Target, a bacterial Rieske (2Fe-2S) protein: MVNSQYQREFGTWIIRLQDGRFFAMESRCTHLGCTPSWMESQKKFKCPCHGSGYYITGLNFEGPAPRPMDRFKISIAEDGQLQVDKTIKYPGIPGRESNEVYPQSLLKA

Starting binder, a nanobody (VHH): QVQLQESGGGLVQAGGSLRLSCAVSGITFSADNMYWYRQAPGKQRELVAIIDSRRGTYYADSAKGRFTISRDNTKNTVYLQMDNLKPEDTAVYYCNAYAGEDMYWGQGTQVTVSS

In silico complex, binder last:
């Protein structure tokens, strides 16, 4: 599930995987910084500028994007609310799944 | 309990070198990805380098060609060799490890590069 509630103001998607884990992803194409759209029926992000495509994890699979989209640190505050710390970024690594490179980017419920 | 302790920071002139060390306890060293981050005052903490359990490496563009991450499993230690240092490299450098579904940070070591 892709939550775009914070996309416009904070540039961040909150994504829940089928196993219930969450991560925060910068809503910024790694090619030239356009904002991709989530296509629910196709289960992919698609950048309108030059056609980059990304899986729900942020891993790029088509188009000119050179690497996966970046993630931010996510945690649960004392009041139980999700917190995103944009001062800690997990940059996407070419050819690598960020779930594997940055297991710390995943918040378990 | 996992603990990370950085050392090797200090003051160095531009063009010089430093070798940072991160002593790691409380984890199975070969099982985890290890990271170096840095943070300059007023800036976002940024990734510098990654080394995985198979010694595969990645470097941020700002570090590529000048920094080398390595690990010594017999000493439970991760290193960052920093060559051709620039004033822009001035920051607190943090060792970071993921183990047991938790993230651990060291206290950091200051690196200051004078021009």
């Amino acid at each position: 599930m892709v939550n775009s509630q914070y996309q416009r103001e904070f540039g961040t998607w909150i994504i829940r995987l089928q196993d219930g884990r969450f991560f925060a992803m910068e809503s910024r194409c790694t090619h030239l910084g356009c904002t991709p759209s989530w296509m629910e029926s196709q289960k992919k992000f698609k950048c309108p500028c030059h056609g980059s495509g990304y899986y729900i994890t942020g891993l790029n699979f088509e188009g000119p994007a050179p690497r996966p989209m970046d993630r931010f640190k996510i945690s649960i505050a004392e009041d139980g609310q999700l917190q995103v710390d944009k001062t800690i970024k997990y940059p996407g690594i070419p050819g690598r799944e960020s779930n594997e490179v940055y297991p710390q980017s995943l918040l378990k419920a | 309990q996992v603990q990370l302790q950085e050392s090797g920071g200090g003051l160095v002139q531009a063009g010089g070198s430093l070798r940072l060390s991160c002593a790691v306890s409380g984890i199975t060293f070969s099982a985890d990805n290890m990271y170096w981050y840095r943070q300059a005052p007023g800036k976002q903490r940024e990734l510098v380098a990654i080394i995985d359990s198979r010694r595969g490496t990645y470097y941020a563009d700002s570090a590529k060609g000048r920094f080398t991450i390595s690990r010594d499993n017999t000493k439970n230690t991760v290193y960052l060799q920093m060559d051709n240092l620039k004033p822009e490299d001035t920051a607190v450098y943090y060792c970071n490890a993921y183990a047991g579904e938790d993230m651990y940070w060291g206290q950091g070591t200051q690196v200051t590069v004078s021009s």

The site centers on the target's Lys86 to Lys108 stretch, with Lys73 alongside. It mixes hydrophobic side chains (Pro91, Ile93, Tyr102), exposed backbone at Glu100 and Val101, polar Gln104 and several positive charges. Numbering is sequential along each chain, not an antibody scheme. All structures and outcomes here are computed, and none has been checked by experiment. Each mutant is built on the best design so far, the reference, which stays in place unless I say otherwise.

The predicted binding outcome for Glu101Tyr, against the starting design, is a loss. The binder's CDR3 Glu101 forms a salt bridge with target Lys108, and with tyrosine the complex cannot be placed reliably. Losing the charge pair may be the cause in this background.

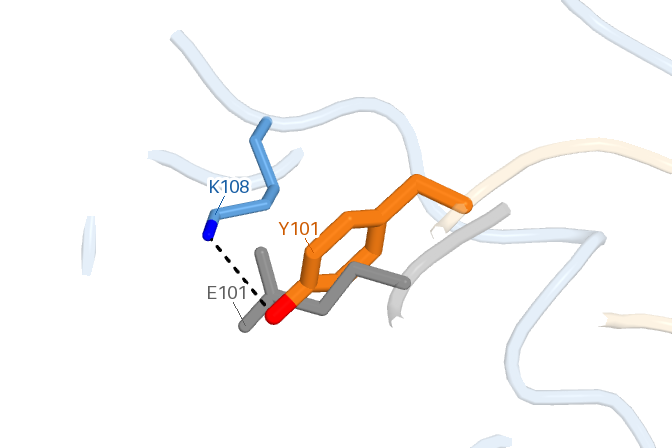
Glu101Tyr near target Lys108, with the old side chain gray, the new one orange and the target blue. Only one of the repeated predictions is pictured each time, with dashes for its possible hydrogen bonds; the discussion ignores those that don't recur across predictions.

For Tyr35Val, we'd expect weaker binding than the reference's. In CDR1, Tyr35 hydrogen-bonds to the target's Val101 backbone and Gln104 while resting against Tyr102. Valine has neither the reach nor the hydroxyl for that, and no dependable pose emerges.

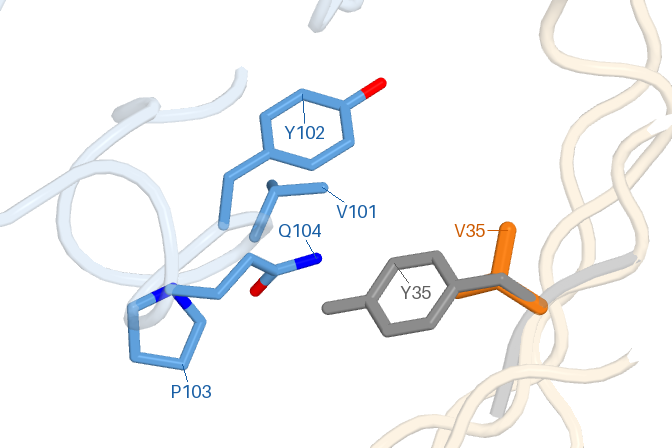
Tyr35Val overlaid on the earlier pose, with target Val101, Tyr102, Pro103 and Gln104.

Introduce Ile50Leu, Tyr58Trp and Tyr98Leu together and you get a predicted decline in binding. In CDR2, Ile50 touches target Ile93 and Tyr102, and Tyr58 touches Ile93; CDR3's Tyr98 lies against target Pro103 and Gln104. The replacements are all hydrophobic, yet the pose becomes uncertain. Shape may matter, but no single mutation can be blamed.

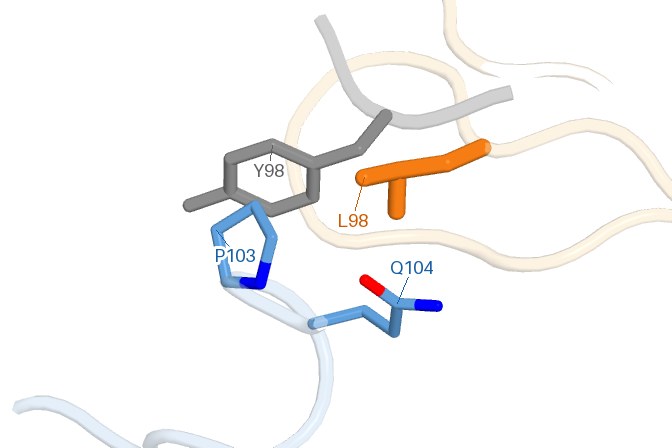
Tyr98Leu beside target Pro103 and Gln104.

Quick pass on Gly100Asp: it looks binding-neutral in the model. Neither residue at this CDR3 position keeps a contact with the target, so the new charge presumably has little to act on.

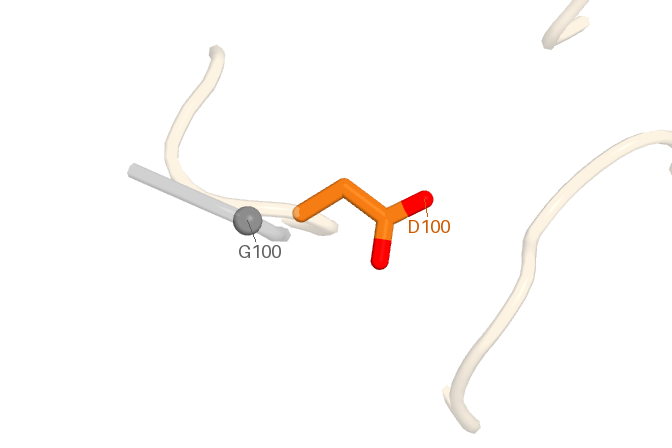
Gly100Asp, with no target residue close enough to draw.

The modeled complex suggests that Tyr35Ser loosens binding, and its geometry is unreliable. Serine keeps a hydroxyl, but holds it much nearer the binder's backbone. Together with the valine result, that suggests the site needs tyrosine's long ring to reach target Val101, Tyr102 and Gln104.

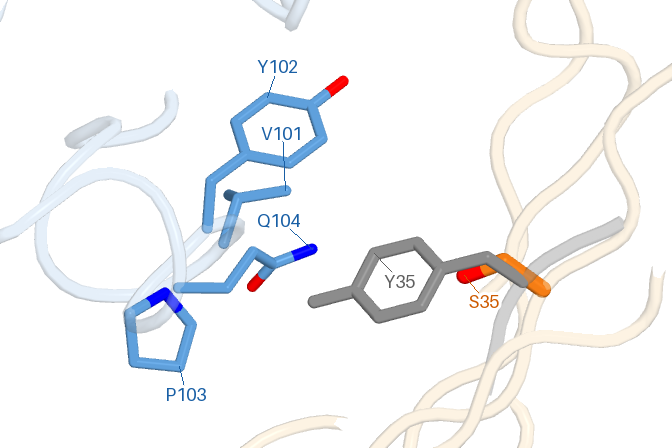
Tyr35Ser superimposed on the earlier pose, with target Val101 through Gln104.

For Met103Glu, the computed outcome is a gain. The binder's CDR3 methionine simply leans on target Lys73 and Gln104. Glutamate keeps the Gln104 contact, forms a salt bridge with Lys73 and hydrogen-bonds to target Tyr90. A carboxylate appears to suit these polar partners better than a greasy side chain does. This becomes the reference.

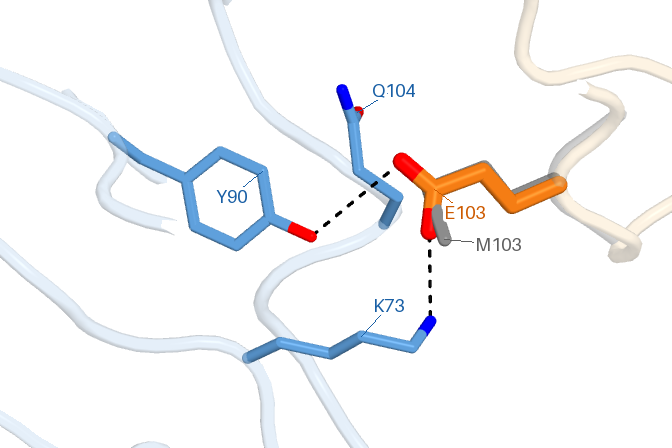
Met103Glu among target Lys73, Tyr90 and Gln104.

With Gly56Phe, we'd expect much stronger binding than the reference's. Neither glycine nor phenylalanine holds a persistent target contact from this CDR2 position, so the contacts don't explain the gain. Replacing a flexible glycine might steady the loop, but that is a guess. The reference now carries Phe56 and Glu103.

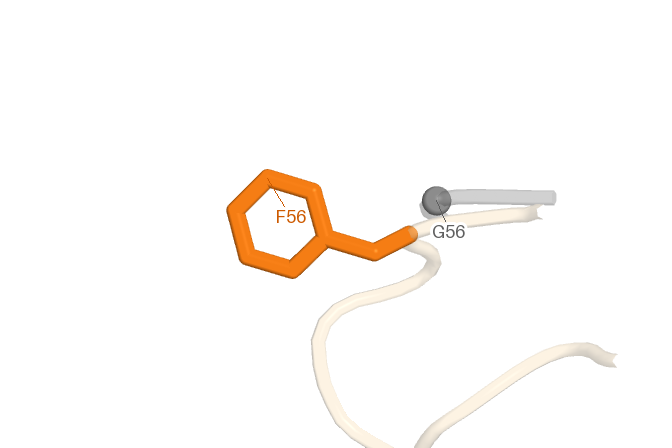
Gly56Phe, with no target residue within drawing range.

Put in Tyr58Arg and predicted binding drops sharply. In this reference, the binder's Tyr58 covers target Ile93 and Pro94, while the mutant has no trustworthy pose. A flexible, charged side chain is probably a poor substitute for a flat ring on that nonpolar patch.

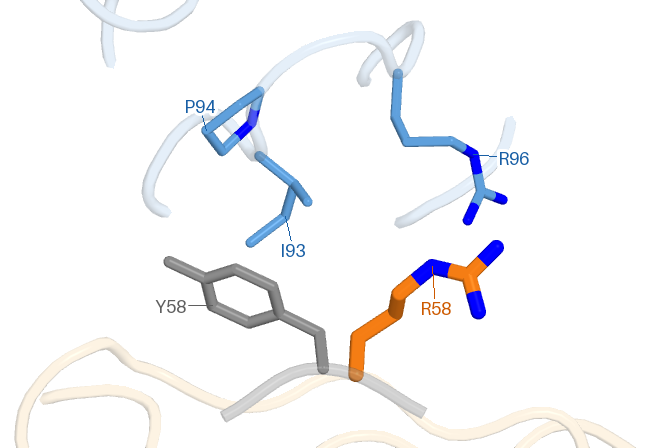
Tyr58Arg near target Ile93, Pro94 and Arg96.

A quick look at Tyr58Asp: it seems to hurt modeled binding badly. Aspartate still touches target Ile93, but the Pro94 contact goes and the binder shifts position. Since both charges fare poorly, the likely problem is the loss of the ring's packing surface.

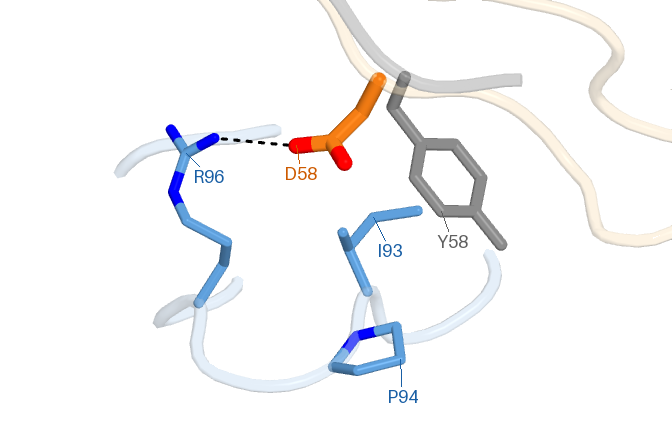
Tyr58Asp near target Ile93, Pro94 and Arg96.

The model suggests that Glu103Arg greatly loosens binding. The binder's glutamate pairs with target Lys73 and hydrogen-bonds to Tyr90 and Gln104; with arginine, the docking is uncertain. Reversing the charge plausibly turns attraction to Lys73 into repulsion.

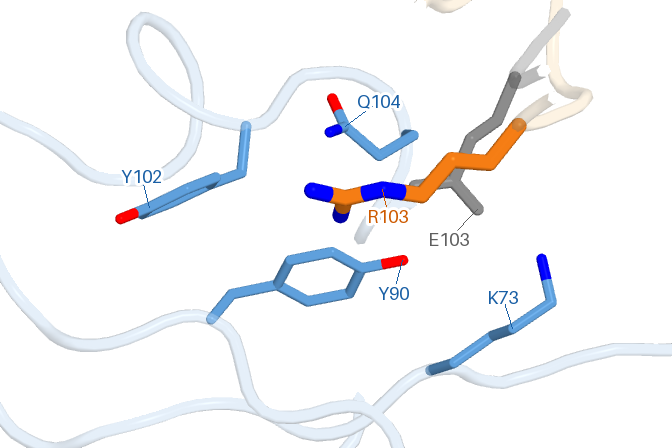
Glu103Arg laid over the earlier pose, with target Lys73, Tyr90, Tyr102 and Gln104.

Taking Ala99Ser, Gly100Asp and Glu101Tyr together, the predicted outcome is a loss. None of these CDR3 positions has a lasting target contact before or after, as the binder's Glu101 no longer holds its salt bridge in this reference. The contacts leave the result unexplained.

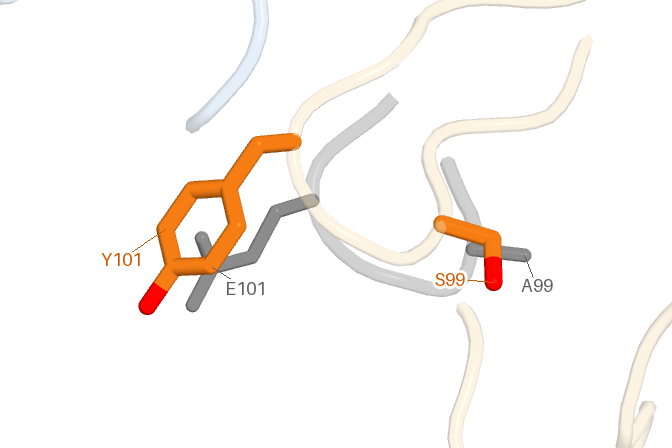
Glu101Tyr and Ala99Ser, with no target residue near enough to show.

For Ile50Ser, we'd expect far weaker binding than the reference's. The binder's isoleucine sits against target Ile93 and Tyr102, and the serine mutant cannot be positioned with confidence. A small polar residue probably leaves a gap in that hydrophobic contact.

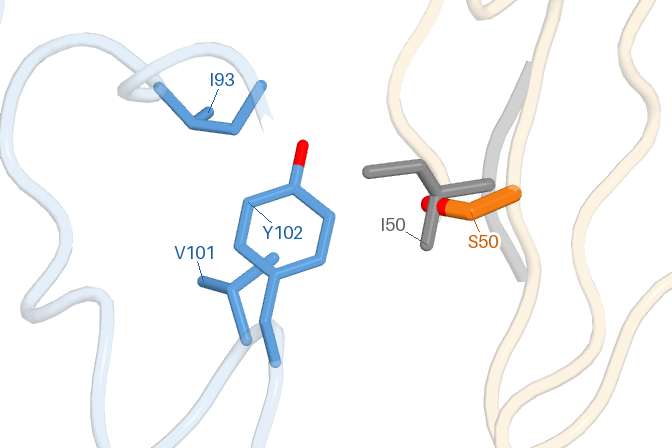
Ile50Ser overlaid on the earlier pose, with target Ile93, Val101 and Tyr102.

Combine Asn33Arg, Tyr35Leu and Glu103Asn and you get a steep predicted decline, with no reliable pose. CDR1's Asn33 normally hydrogen-bonds to the target backbone at Glu100 and Val101. This mutant replaces that compact amide while also removing the binder's Tyr35 hydroxyl and the charge facing target Lys73. Any of these could contribute.

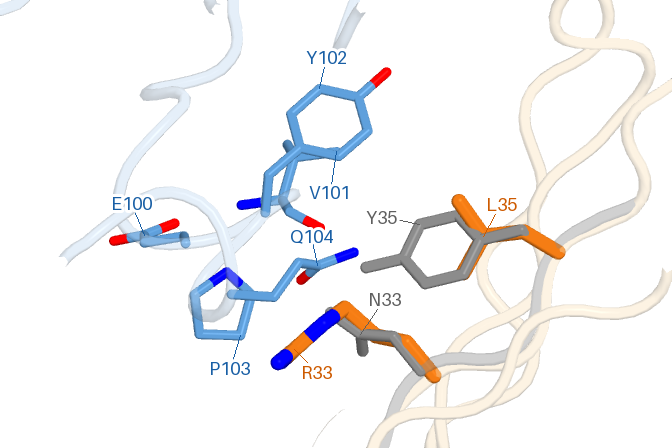
Asn33Arg and Tyr35Leu placed on the earlier pose, with target Glu100 through Gln104.

Quick pass on Asn33Arg, Tyr35Phe and Ile50Thr: they seem very damaging to predicted binding, and the pose is again unresolved. Phenylalanine keeps the ring but cannot make Tyr35's side-chain hydrogen bonds. Arginine is long for Asn33's spot, and threonine offers less nonpolar surface to target Ile93 and Tyr102. This doesn't isolate the value of the hydroxyl.

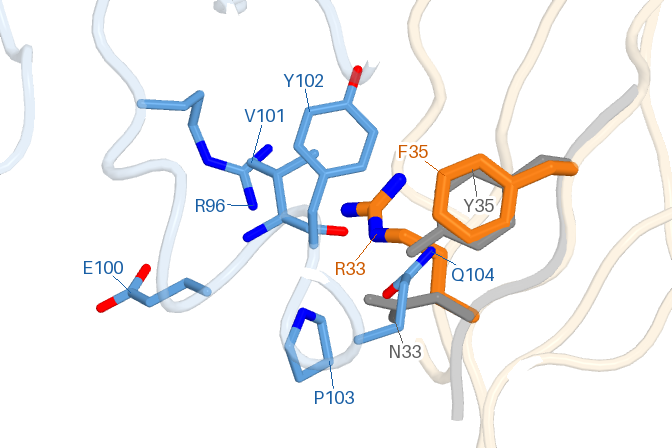
Tyr35Phe and Asn33Arg on the earlier pose, with target Arg96 and Glu100 through Gln104.

Modeling suggests that Ile50Arg, Tyr58Val and Asn96Glu together loosen binding a great deal, leaving no convincing placement. The binder's Asn96, in CDR3, only grazes target Gln104. I'd suspect the other two, which add charge and remove a ring around target Ile93, though their effects can't be separated.

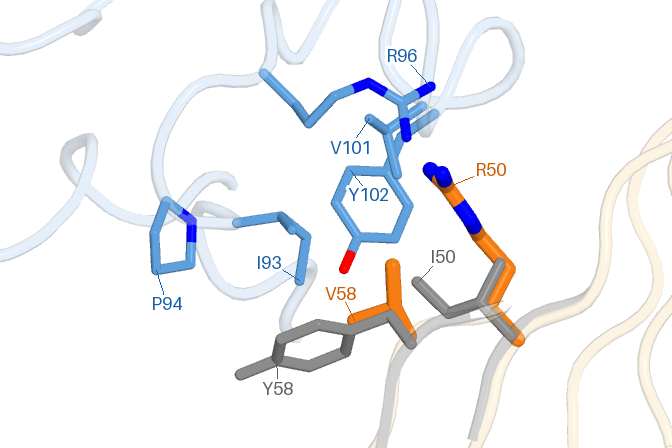
Ile50Arg and Tyr58Val on the earlier pose, with target Ile93, Pro94, Arg96, Val101 and Tyr102.

For Tyr98Ala, Gly100Asp and Glu101Tyr together, the computed outcome is a gain. The binder's Ala98 retains contact with target Pro103 and Gln104, and Asp100 brushes the same pair. Its Tyr101 now lies against target Arg21, Leu106 and Lys108, whose aliphatic portions can suit a ring. Elsewhere, framework Tyr37 gains a hydrogen bond to the target's Lys89 backbone, and binder Glu103 adds packing against target Tyr90.

Glu101Tyr was unfavorable both alone and with Ala99Ser and Gly100Asp, so context evidently matters. Perhaps shrinking residue 98 lets CDR3 settle differently, but Tyr98Ala is never tested alone. All three mutations enter the reference.

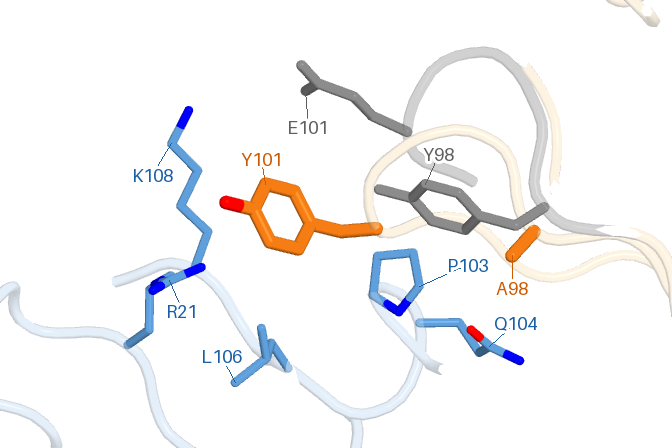
Glu101Tyr and Tyr98Ala with target Arg21, Pro103, Gln104, Leu106 and Lys108.

With Glu103Gln, we'd expect much weaker binding than the reference's. Glutamine still hydrogen-bonds to target Tyr90 and touches Lys73 and Gln104, but the salt bridge disappears, as does the packing on Tyr90. The side chains are nearly the same shape, so this is the clearest sign that the negative charge matters.

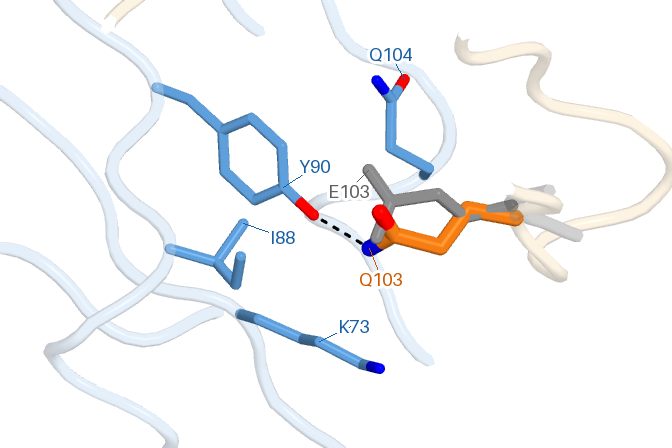
Glu103Gln with target Lys73, Ile88, Tyr90 and Gln104.

The best design overall carries Gly56Phe, Tyr98Ala, Gly100Asp, Glu101Tyr and Met103Glu. It has a confidently modeled interface and is predicted to bind far better than the starting nanobody.

Its sequence: QVQLQESGGGLVQAGGSLRLSCAVSGITFSADNMYWYRQAPGKQRELVAIIDSRRFTYYADSAKGRFTISRDNTKNTVYLQMDNLKPEDTAVYYCNAAADYDEYWGQGTQVTVSS

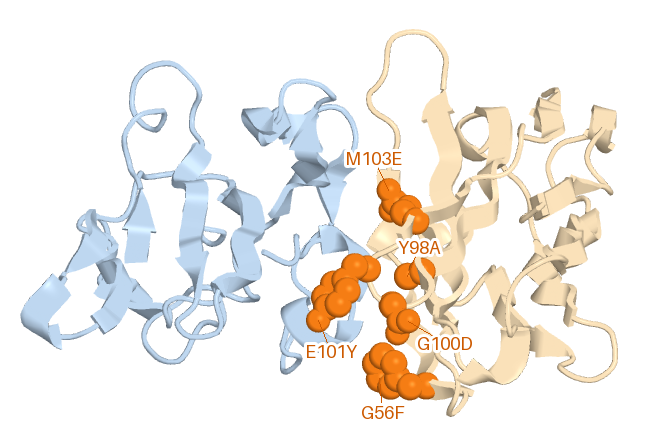
The whole final complex, with the target pale blue, the binder pale orange and the changed side chains as orange spheres.

For this target, the predictions favor an acidic residue at binder position 103, facing target Lys73 and Tyr90. They favor tyrosine at 35, reaching the target's Val101 backbone, Tyr102 and Gln104. Asn33 bonds to the backbone beside it, though it is only ever changed in combination. The patch around target Ile93, Pro94 and Tyr102 appears to want hydrophobic cover from the binder's Ile50 and Tyr58.

Phenylalanine is also favored at binder 56. It touches target Arg96 in the final complex, although that contact is not evident when the gain first appears. The binder's Ala98, Asp100 and Tyr101 are supported as a set. Framework residues complete the interface: Tyr37 and Gln44 bond to the target backbone at Lys89 and Lys86, while Leu47 and Trp105 rest on target Pro91 and Ile88, respectively.

On the binder, the predictions argue against short side chains at 35, a small polar one at 50, either charge at 58, and a neutral or positive residue at 103.